# Side-chain requirements of a nanobody designed against 12919_t:CDS:1

The target is 12919_t:CDS:1, from Gigasporaceae.

Target sequence, possibly a single domain of the protein: MSYEWQAPKEGEVRSPCPALNAMANHGYLPRDGKGITPKQLFEALQKTFNEDTLLAMFQVAGCFTLYGKWFAGKISLEDLHKHGNLEHDVSLCHVDSALGENWVVKKDLVDQLIANAIDGKIKSESLINTFRARYLDSKKNNPDFTFGRFQVQLASGEYSLFLNIIGANTNKEVDTRIAEMFFHEERLADEWTRPDSSVSLPTILGTNNEISKIMNEEIKKLTS

Starting nanobody, numbered sequentially along the chain: QVQLQESGGGLVQAGGSLRLSCAASGRTLGIFLMGWFRQAPGTEREFVAAIDVFFGITYYADSVKGRFTISIDKAKNTVYLQMNSLKPEDTAVYYCAAMSPTSGDARFDYWGQGTQVTVSS

Predicted starting complex, target first:
């Protein structure tokens, strides 16, 4: 089996989630992005990102439950285009669904994230600064703008996963080259290493709680 | 590696109620869904209800919607099926089932021994 990165070919599908797309681009998931079973997703999360059983199970359950795919027994990455389940407004690197194709990476948005690096690293503060700008832009320009408590949990959870998985071996700080490859190319850089220790659900929830508090304070400032 | 034990079956008059329980033991961390299927003599096993372990989202067959309620007690690893307004057509052996990531060909790969529910007219 080859885990070498390959761009999606004609007819292959991708999602709004850069981690799922990277797994498909590397062949940890089916490269065509189709017919993914709960077992395949679970095993890919553990193999690619060293997620412990509880964390991997939680993410698989979220995916299959929110998109109603348990009885079909499989999901395709294009099923995740549906707004309001896991996909949400104020994405780091994808446009809101009302403004365009939410599964296509926008280089300009990646550049905005990278511009918020601190000492050449993407940190929690980098993500919050990017969130602030994206929130204001979405609120102004998206006629269907929604970003309530559920979306705060989804976004802060995504930030927590990024920091604790991609930044696992580097103290939750991600070199801008690694971050750019991950978000722009949906690629795991050669210098990136799989987490040395399994990533646990309590770790993700802990960081999620920290980030969501900050995110809520930023929203309060922006709406007062 | 997961064992499922049903209880609460019995005989009840039409219009009555029963509550089924299913206790899971063993390596229960690896369960995504728990649910209930039923089989009357001479028929295929049919889906009744399921609940996801993480979010508590419920699924029901159309034939039981509004009459049956599935719930879970995560601390006890126990799933309940409250069956109200029972009809003779609900007469069947009720099986508890669980879905895990190690499932082979079947979506539900762990099954209980079944408990008989009989609804008299």
């Amino acid at each position: 089996m080859s885990y070498e990165w390959q761009a999606p070919k004609e007819g292959e599908v991708r999602s709004p989630c850069p981690a799922l797309n990277a797994m498909a681009n590397h062949g940890y998931l089916p490269r065509d992005g189709k017919g993914i079973t709960p077992k395949q997703l679970f095993e890919a999360l553990q193999k690619t990102f060293n997620e412990d059983t509880l964390l991997a199970m939680f993410q698989v359950a979220g995916c299959f439950t929110l998109y109603g795919k348990w009885f079909a027994g499989k999901i395709s990455l294009e099923d995740l285009h549906k707004h309001g389940n896991l996909e949400h407004d104020v994405s780091l690197c994808h446009v809101d669904s009302a403004l365009g194709e939410n599964w296509v990476v926008k280089k300009d948005l990646v550049d905005q994230l990278i511009a918020n690096a601190i000492d050449g690293k993407i940190k929690s503060e980098s993500l919050i600064n990017t969130f602030r700008a994206r929130y204001l832009d979405s609120k102004k320009n998206n006629p269907d703008f929604t970003f309530g408590r559920f979306q705060v949990q989804l976004a802060s959870g995504e930030y927590s996963l990024f920091l604790n998985i991609i930044g696992a071996n580097t103290n939750k700080e991600v070199d801008t080259r690694i971050a750019e490859m991950f978000f722009h190319e949906e690629r795991l850089a050669d210098e990136w290493t799989r987490p040395d220790s399994s990533v646990s659900l309590p770790t993700i929830l802990g960081t999620n709680n920290e980030i969501s508090k900050i995110m809520n304070e930023e929203i309060k400032k922006l709406t007062s | 590696q997961v064992q499922l034990q049903e209880s609460g079956g019995g005989l009840v008059q039409a219009g009555g109620s029963l509550r089924l329980s299913c206790a899971a033991s063993g390596r229960t961390l690896g369960i995504f869904l728990m649910g209930w299927f039923r089989q009357a003599p001479g028929t295929e096993r049919e889906f009744v209800a399921a609940i996801d372990v993480f979010f508590g989202i419920t699924y029901y067959a159309d034939s039981v919607k509004g009459r049956f309620t599935i719930s879970i007690d995560k601390a006890k690893n126990t799933v309940y099926l409250q069956m109200n307004s029972l009809k003779p057509e609900d007469t069947a052996v009720y099986y508890c089932a669980a879905m895990s990531p190690t499932s082979g060909d079947a979506r539900f790969d762990y099954w209980g021994q079944g408990t008989q529910v009989t609804v008299s007219s």

All structures and outcomes are computed rather than measured, so each statement about binding is a prediction drawn from a modelled interface.

## CDR2 at target Thr65

The first variant carries p.Asp52Pro, replacing a CDR2 aspartate that rests against Thr65 in a target helix. The mutation is predicted to be strongly deleterious, and the starting design remains the parent. No reliable binding pose emerges, so new contacts cannot be assigned. Proline restricts the backbone and lacks the carboxylate, and the site may need a short polar side chain.

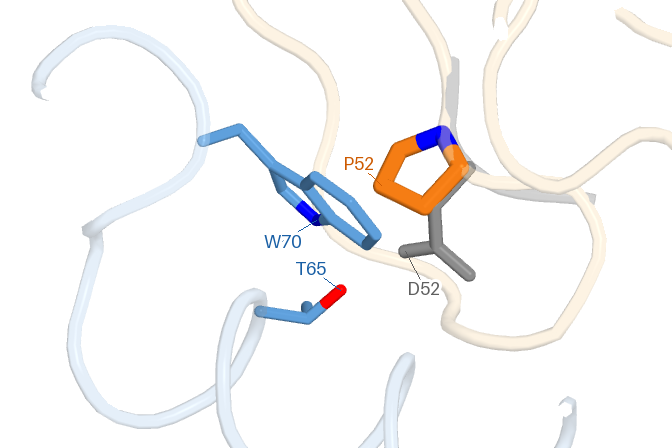
Close-up of p.Asp52Pro laid onto the parent's pose, with the old side chain in gray, the new one in orange, and target Thr65 and Trp70 in blue. These views use one predicted model apiece and draw its polar contacts as dashes; the description keeps to bonds found in a majority of the models.

The next variant combines p.Ala50Lys, p.Asp52Arg and p.Phe55Trp in CDR2. In the parent, Ala50 has no persistent target contact, Asp52 meets target Thr65, and Phe55 covers target Phe58, Ala61, Gly62 and Thr65. The modelled interface deteriorates sharply, and the parent is kept. The variant cannot be placed with confidence. Added bulk or positive charge may be responsible, but the individual effects cannot be separated.

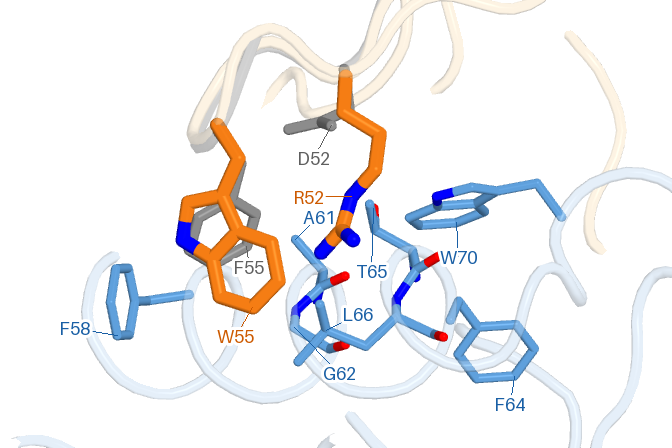
Mutations p.Phe55Trp and p.Asp52Arg laid onto the parent's pose, near target residues including Phe58, Ala61, Gly62 and Thr65.

## CDR3 and CDR1 at target Trp70 and Met57

In CDR3, p.Met99Tyr replaces a methionine that lies against Trp70 of a target loop. The predicted effect is highly deleterious, so the parent stands. The pose is too uncertain to show new contacts. One possibility is that CDR3, with its other residues as they are, accommodates a flexible methionine more readily than a rigid ring.

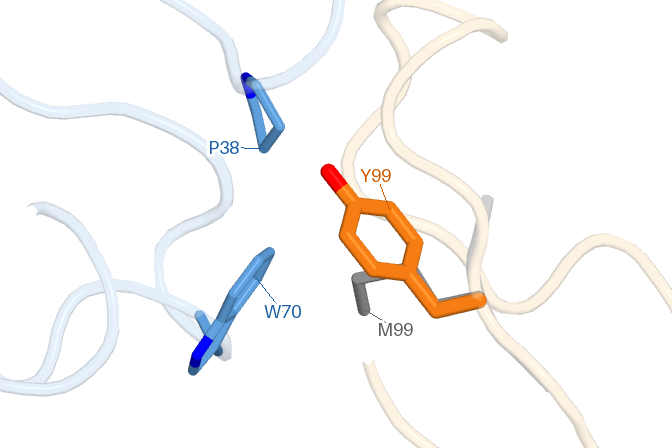
Mutation p.Met99Tyr superposed on the parent's pose, with target Pro38 and Trp70.

The CDR1 mutation p.Gly30Leu adds a side chain where glycine only grazes target Met57. The modelled interface improves, and this variant becomes the parent. Leu30 lightly touches target Thr53 and Met57. Extra nonpolar cover or a less flexible CDR1 may help, although such faint contacts do not fully explain the gain.

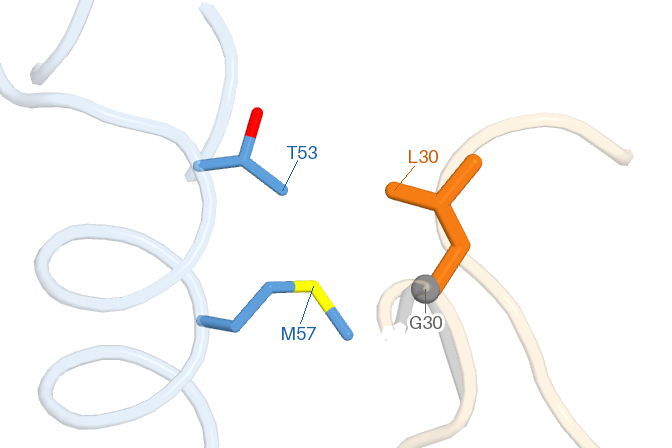
Mutation p.Gly30Leu beside target Thr53 and Met57.

## The helical face and the aromatic loop

With Leu30 in place, p.Phe55Val alters the CDR2 residue that lies over target Phe58, Ala61 and Gly62. This mutation is predicted to be severely deleterious and is discarded. The model finds no dependable arrangement of the complex. Alanine and glycine leave a shallow patch on a helix, which a flat phenyl ring can cover but a short, branched valine probably cannot.

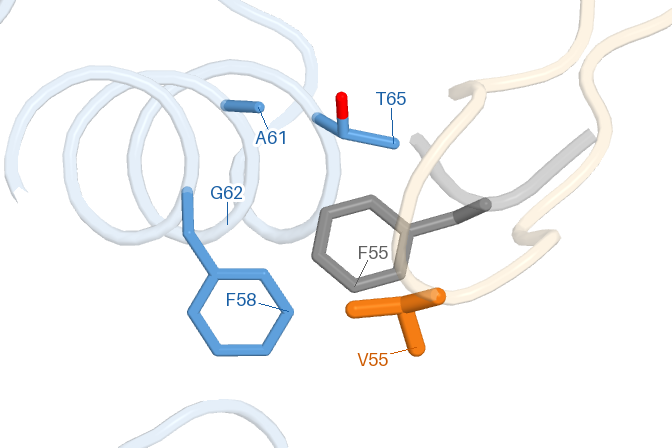
Mutation p.Phe55Val with target Phe58, Ala61, Gly62 and Thr65.

In CDR1, p.Leu33Phe replaces a leucine in contact with target Trp70. A large deterioration of the modelled interface follows, and Leu33 stays. The nanobody's placement becomes uncertain. Although aromatic rings can stack favorably, the space beside this tryptophan seems to suit the shape of leucine better.

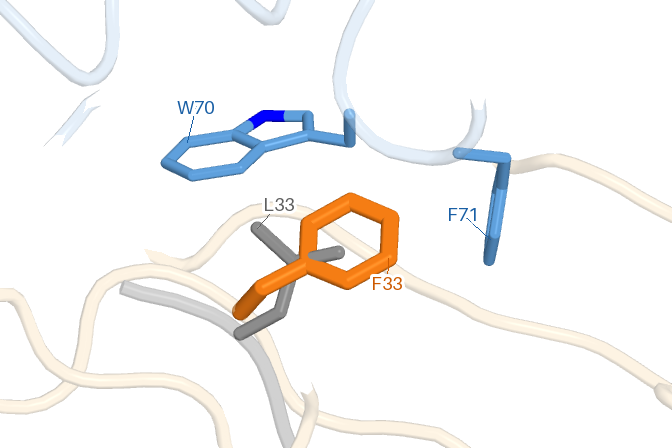
Mutation p.Leu33Phe next to target Trp70 and Phe71.

The charge reversal p.Arg107Glu affects a CDR3 arginine that hydrogen bonds to the backbone of target Phe71. It is predicted to be neutral, and the parent retains arginine. Glu107 makes no lasting target contact, while binder Leu29 gains packing against target Thr53. Either the hydrogen bond contributes little or the new packing offsets its loss.

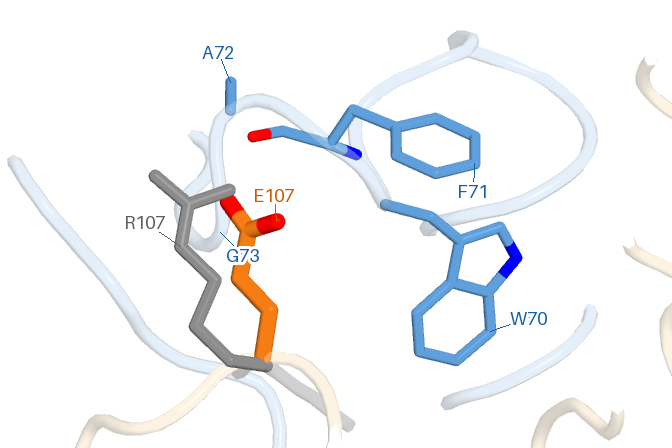
Mutation p.Arg107Glu with target Trp70, Phe71, Ala72 and Gly73.

Another variant joins p.Phe55Val to the CDR3 mutations p.Pro101Ile and p.Gly104Arg. In the parent, Phe55 covers target Phe58, Ala61 and Gly62, Pro101 sits against target Phe42 and Met57, and Gly104 brushes target Lys39. The combination is predicted to be strongly deleterious and is not adopted. No credible pose is available. Since p.Phe55Val is very damaging alone, it could account for the result, leaving the effects of the other mutations unknown.

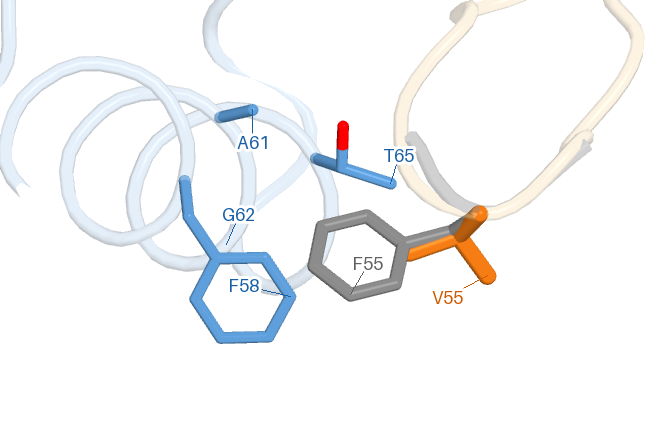
Mutation p.Phe55Val from the combined variant, laid onto the parent's pose with target Phe58, Ala61, Gly62 and Thr65.

The mutation p.Tyr59Phe removes the hydroxyl from a CDR2 tyrosine that leans on target Trp70 and Phe71. The modelled interface deteriorates greatly, so Tyr59 is retained. Phe59 still meets Trp70 but loses Phe71, which now packs against binder Phe108 and no longer hydrogen bonds to binder Arg107. That bond is unlikely to be the whole explanation, given the neutral result for p.Arg107Glu. The hydroxyl may instead help orient the ring against the target loop, although no target partner for it is evident.

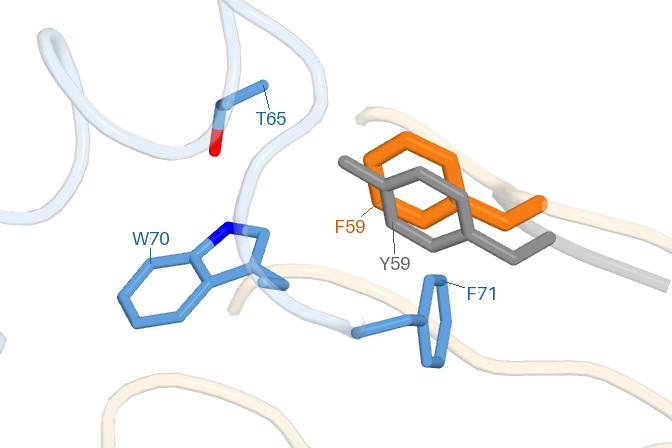
Mutation p.Tyr59Phe with target Thr65, Trp70 and Phe71.

Also in CDR2, p.Asp52Lys replaces an aspartate that, in the current parent, both touches target Thr65 and hydrogen bonds to it. The change is predicted to be highly deleterious, and the parent is unchanged. Lysine's contacts cannot be read from the uncertain pose. Proline, arginine and lysine all lack a short side chain that accepts hydrogen bonds, which offers a plausible common explanation, though arginine is tested only in combination.

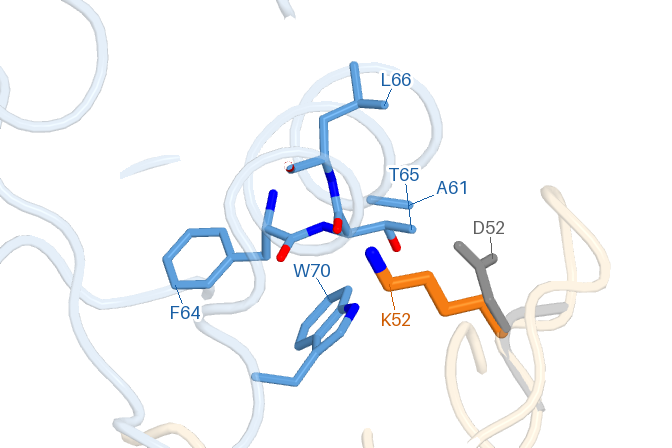
Mutation p.Asp52Lys superposed on the parent's pose, with target Ala61, Phe64, Thr65, Leu66 and Trp70.

The mutations p.Ile31Leu, p.Tyr59Phe and p.Phe108Val together span all three CDRs. Ile31 makes marginal contact with target Met57, as Phe108 does with target Phe71, while Tyr59 engages target Trp70 and Phe71. Here the modelled interface deteriorates severely, and the variant is set aside. It yields no trustworthy pose. Loss of the Tyr59 hydroxyl may suffice as an explanation, so little can be inferred about positions 31 and 108.

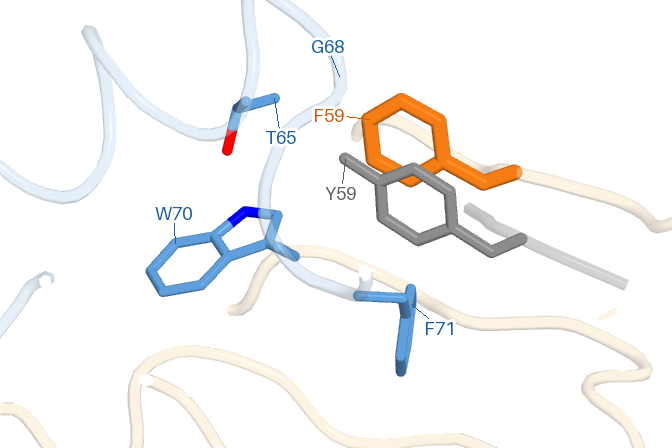
Mutation p.Tyr59Phe from the combined variant, with target Thr65, Gly68, Trp70 and Phe71.

A further combination comprises p.Leu33Val, p.Phe55Tyr and p.Tyr59Phe. The parent's Leu33 contacts target Trp70, its Phe55 covers target Phe58, Ala61 and Gly62, and its Tyr59 meets target Trp70 and Phe71. These mutations are predicted to be strongly deleterious together, and none is carried forward. The binding geometry is unresolved. Valine may fall short of the tryptophan, and a hydroxyl at position 55 may suit the nonpolar helix face poorly, but p.Tyr59Phe alone could again be responsible.

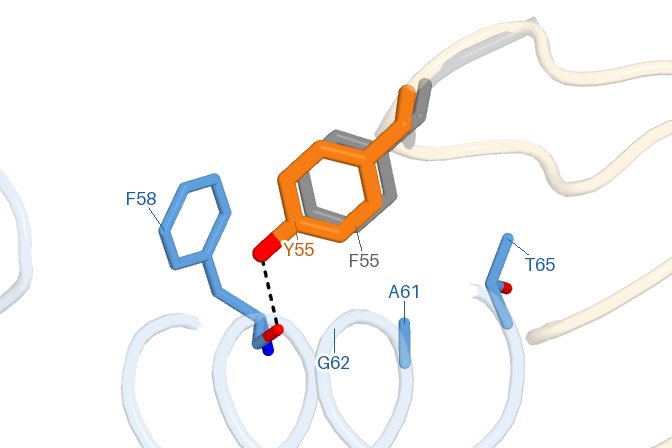
Mutation p.Phe55Tyr with target Phe58, Ala61, Gly62 and Thr65.

## CDR3 at target Pro38, Lys39 and Phe42

The mutation p.Thr102Asp places a negative charge at a CDR3 position with no persistent target contact. It is predicted to be beneficial, giving a new parent with both Leu30 and Asp102. The aspartate just reaches target Lys39. Elsewhere, binder Gly104 gains a backbone hydrogen bond to target Thr37, and binder Arg107 loses its bond to target Phe71. Attraction to the lysine may draw CDR3 toward this edge of the site, although the model shows no salt bridge.

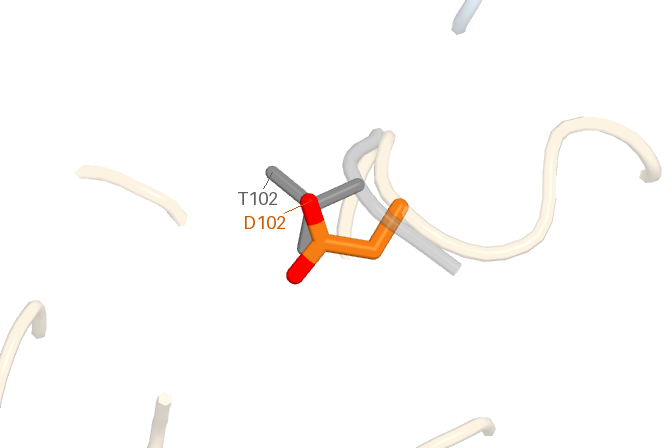
Mutation p.Thr102Asp, with no target residue near enough to be drawn.

On this parent, p.Met99Tyr, p.Pro101Val and p.Ala106Gly are introduced together in CDR3. Beforehand, Met99 lies against target Trp70, Pro101 against target Lys39, Phe42 and Met57, and Ala106 against target Pro38 and Gly73. The modelled interface improves, and all three mutations are kept.

Tyr99 packs against target Pro38 and Trp70 and hydrogen bonds to the Trp70 backbone. Val101 keeps target Phe42 and Met57 but loses Lys39, while Gly106 only skims target Trp70 and Gly73. The bond between binder Gly104 and target Thr37 disappears. Because p.Met99Tyr alone is strongly deleterious in the starting design, its effect appears to depend on context. Removing the proline's constraint and the alanine's methyl group may give the ring room to reach Pro38. However, this parent also carries Leu30 and Asp102, and no single mutation can be credited.

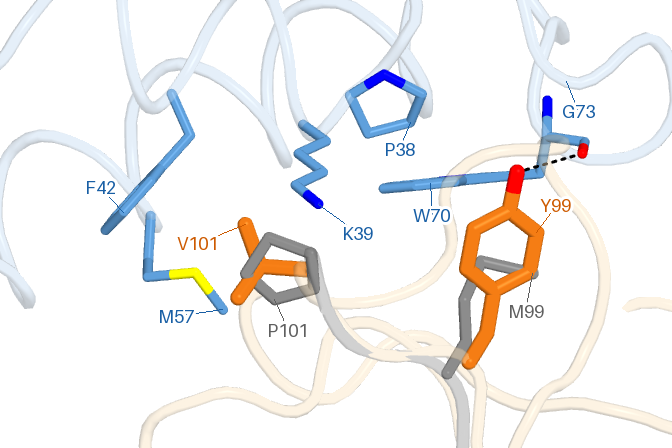
Mutations p.Pro101Val and p.Met99Tyr with target Pro38, Lys39, Phe42, Met57, Trp70 and Gly73.

## The interface as a whole

The best design carries p.Gly30Leu, p.Met99Tyr, p.Pro101Val, p.Thr102Asp and p.Ala106Gly. Its interface is modelled with confidence and is predicted to be far better than that of the starting nanobody.

Final sequence: QVQLQESGGGLVQAGGSLRLSCAASGRTLLIFLMGWFRQAPGTEREFVAAIDVFFGITYYADSVKGRFTISIDKAKNTVYLQMNSLKPEDTAVYYCAAYSVDSGDGRFDYWGQGTQVTVSS

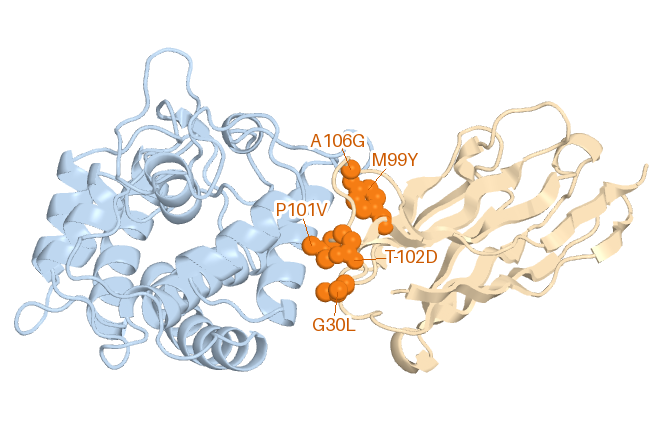
The final complex, with the target in pale blue, the binder in pale orange, and side chains that differ from the start as orange spheres.

The predictions favor a binder that covers the target's largely nonpolar helical face with aromatic rings. Binder Phe54 lies across target Leu54, Met57, Phe58 and Ala61, and binder Phe55 extends this cover to Gly62. Binder Phe32 links target Met57, Val60 and Ala61 with Pro38 and Trp70. At target Thr65, a short hydrogen-bond acceptor, binder Asp52, is preferred, with binder Ile57 packing alongside. The target's aromatic loop is best served by binder Leu33 at Trp70 and Tyr59 at Trp70 and Phe71, with framework Phe47 also meeting Phe71. The roles of Phe32, Phe47, Phe54 and Ile57 rest on modelled contacts alone, since no variant alters them.

The predicted gains lie around this core: leucine at binder position 30, aspartate at 102 near target Lys39, and Tyr99, Val101 and Gly106 taken as a set. Arg107 appears replaceable. The predictions argue against proline or a long basic residue at 52, valine at 55, phenylalanine at 33 or 59, and tyrosine at 99 without accompanying changes.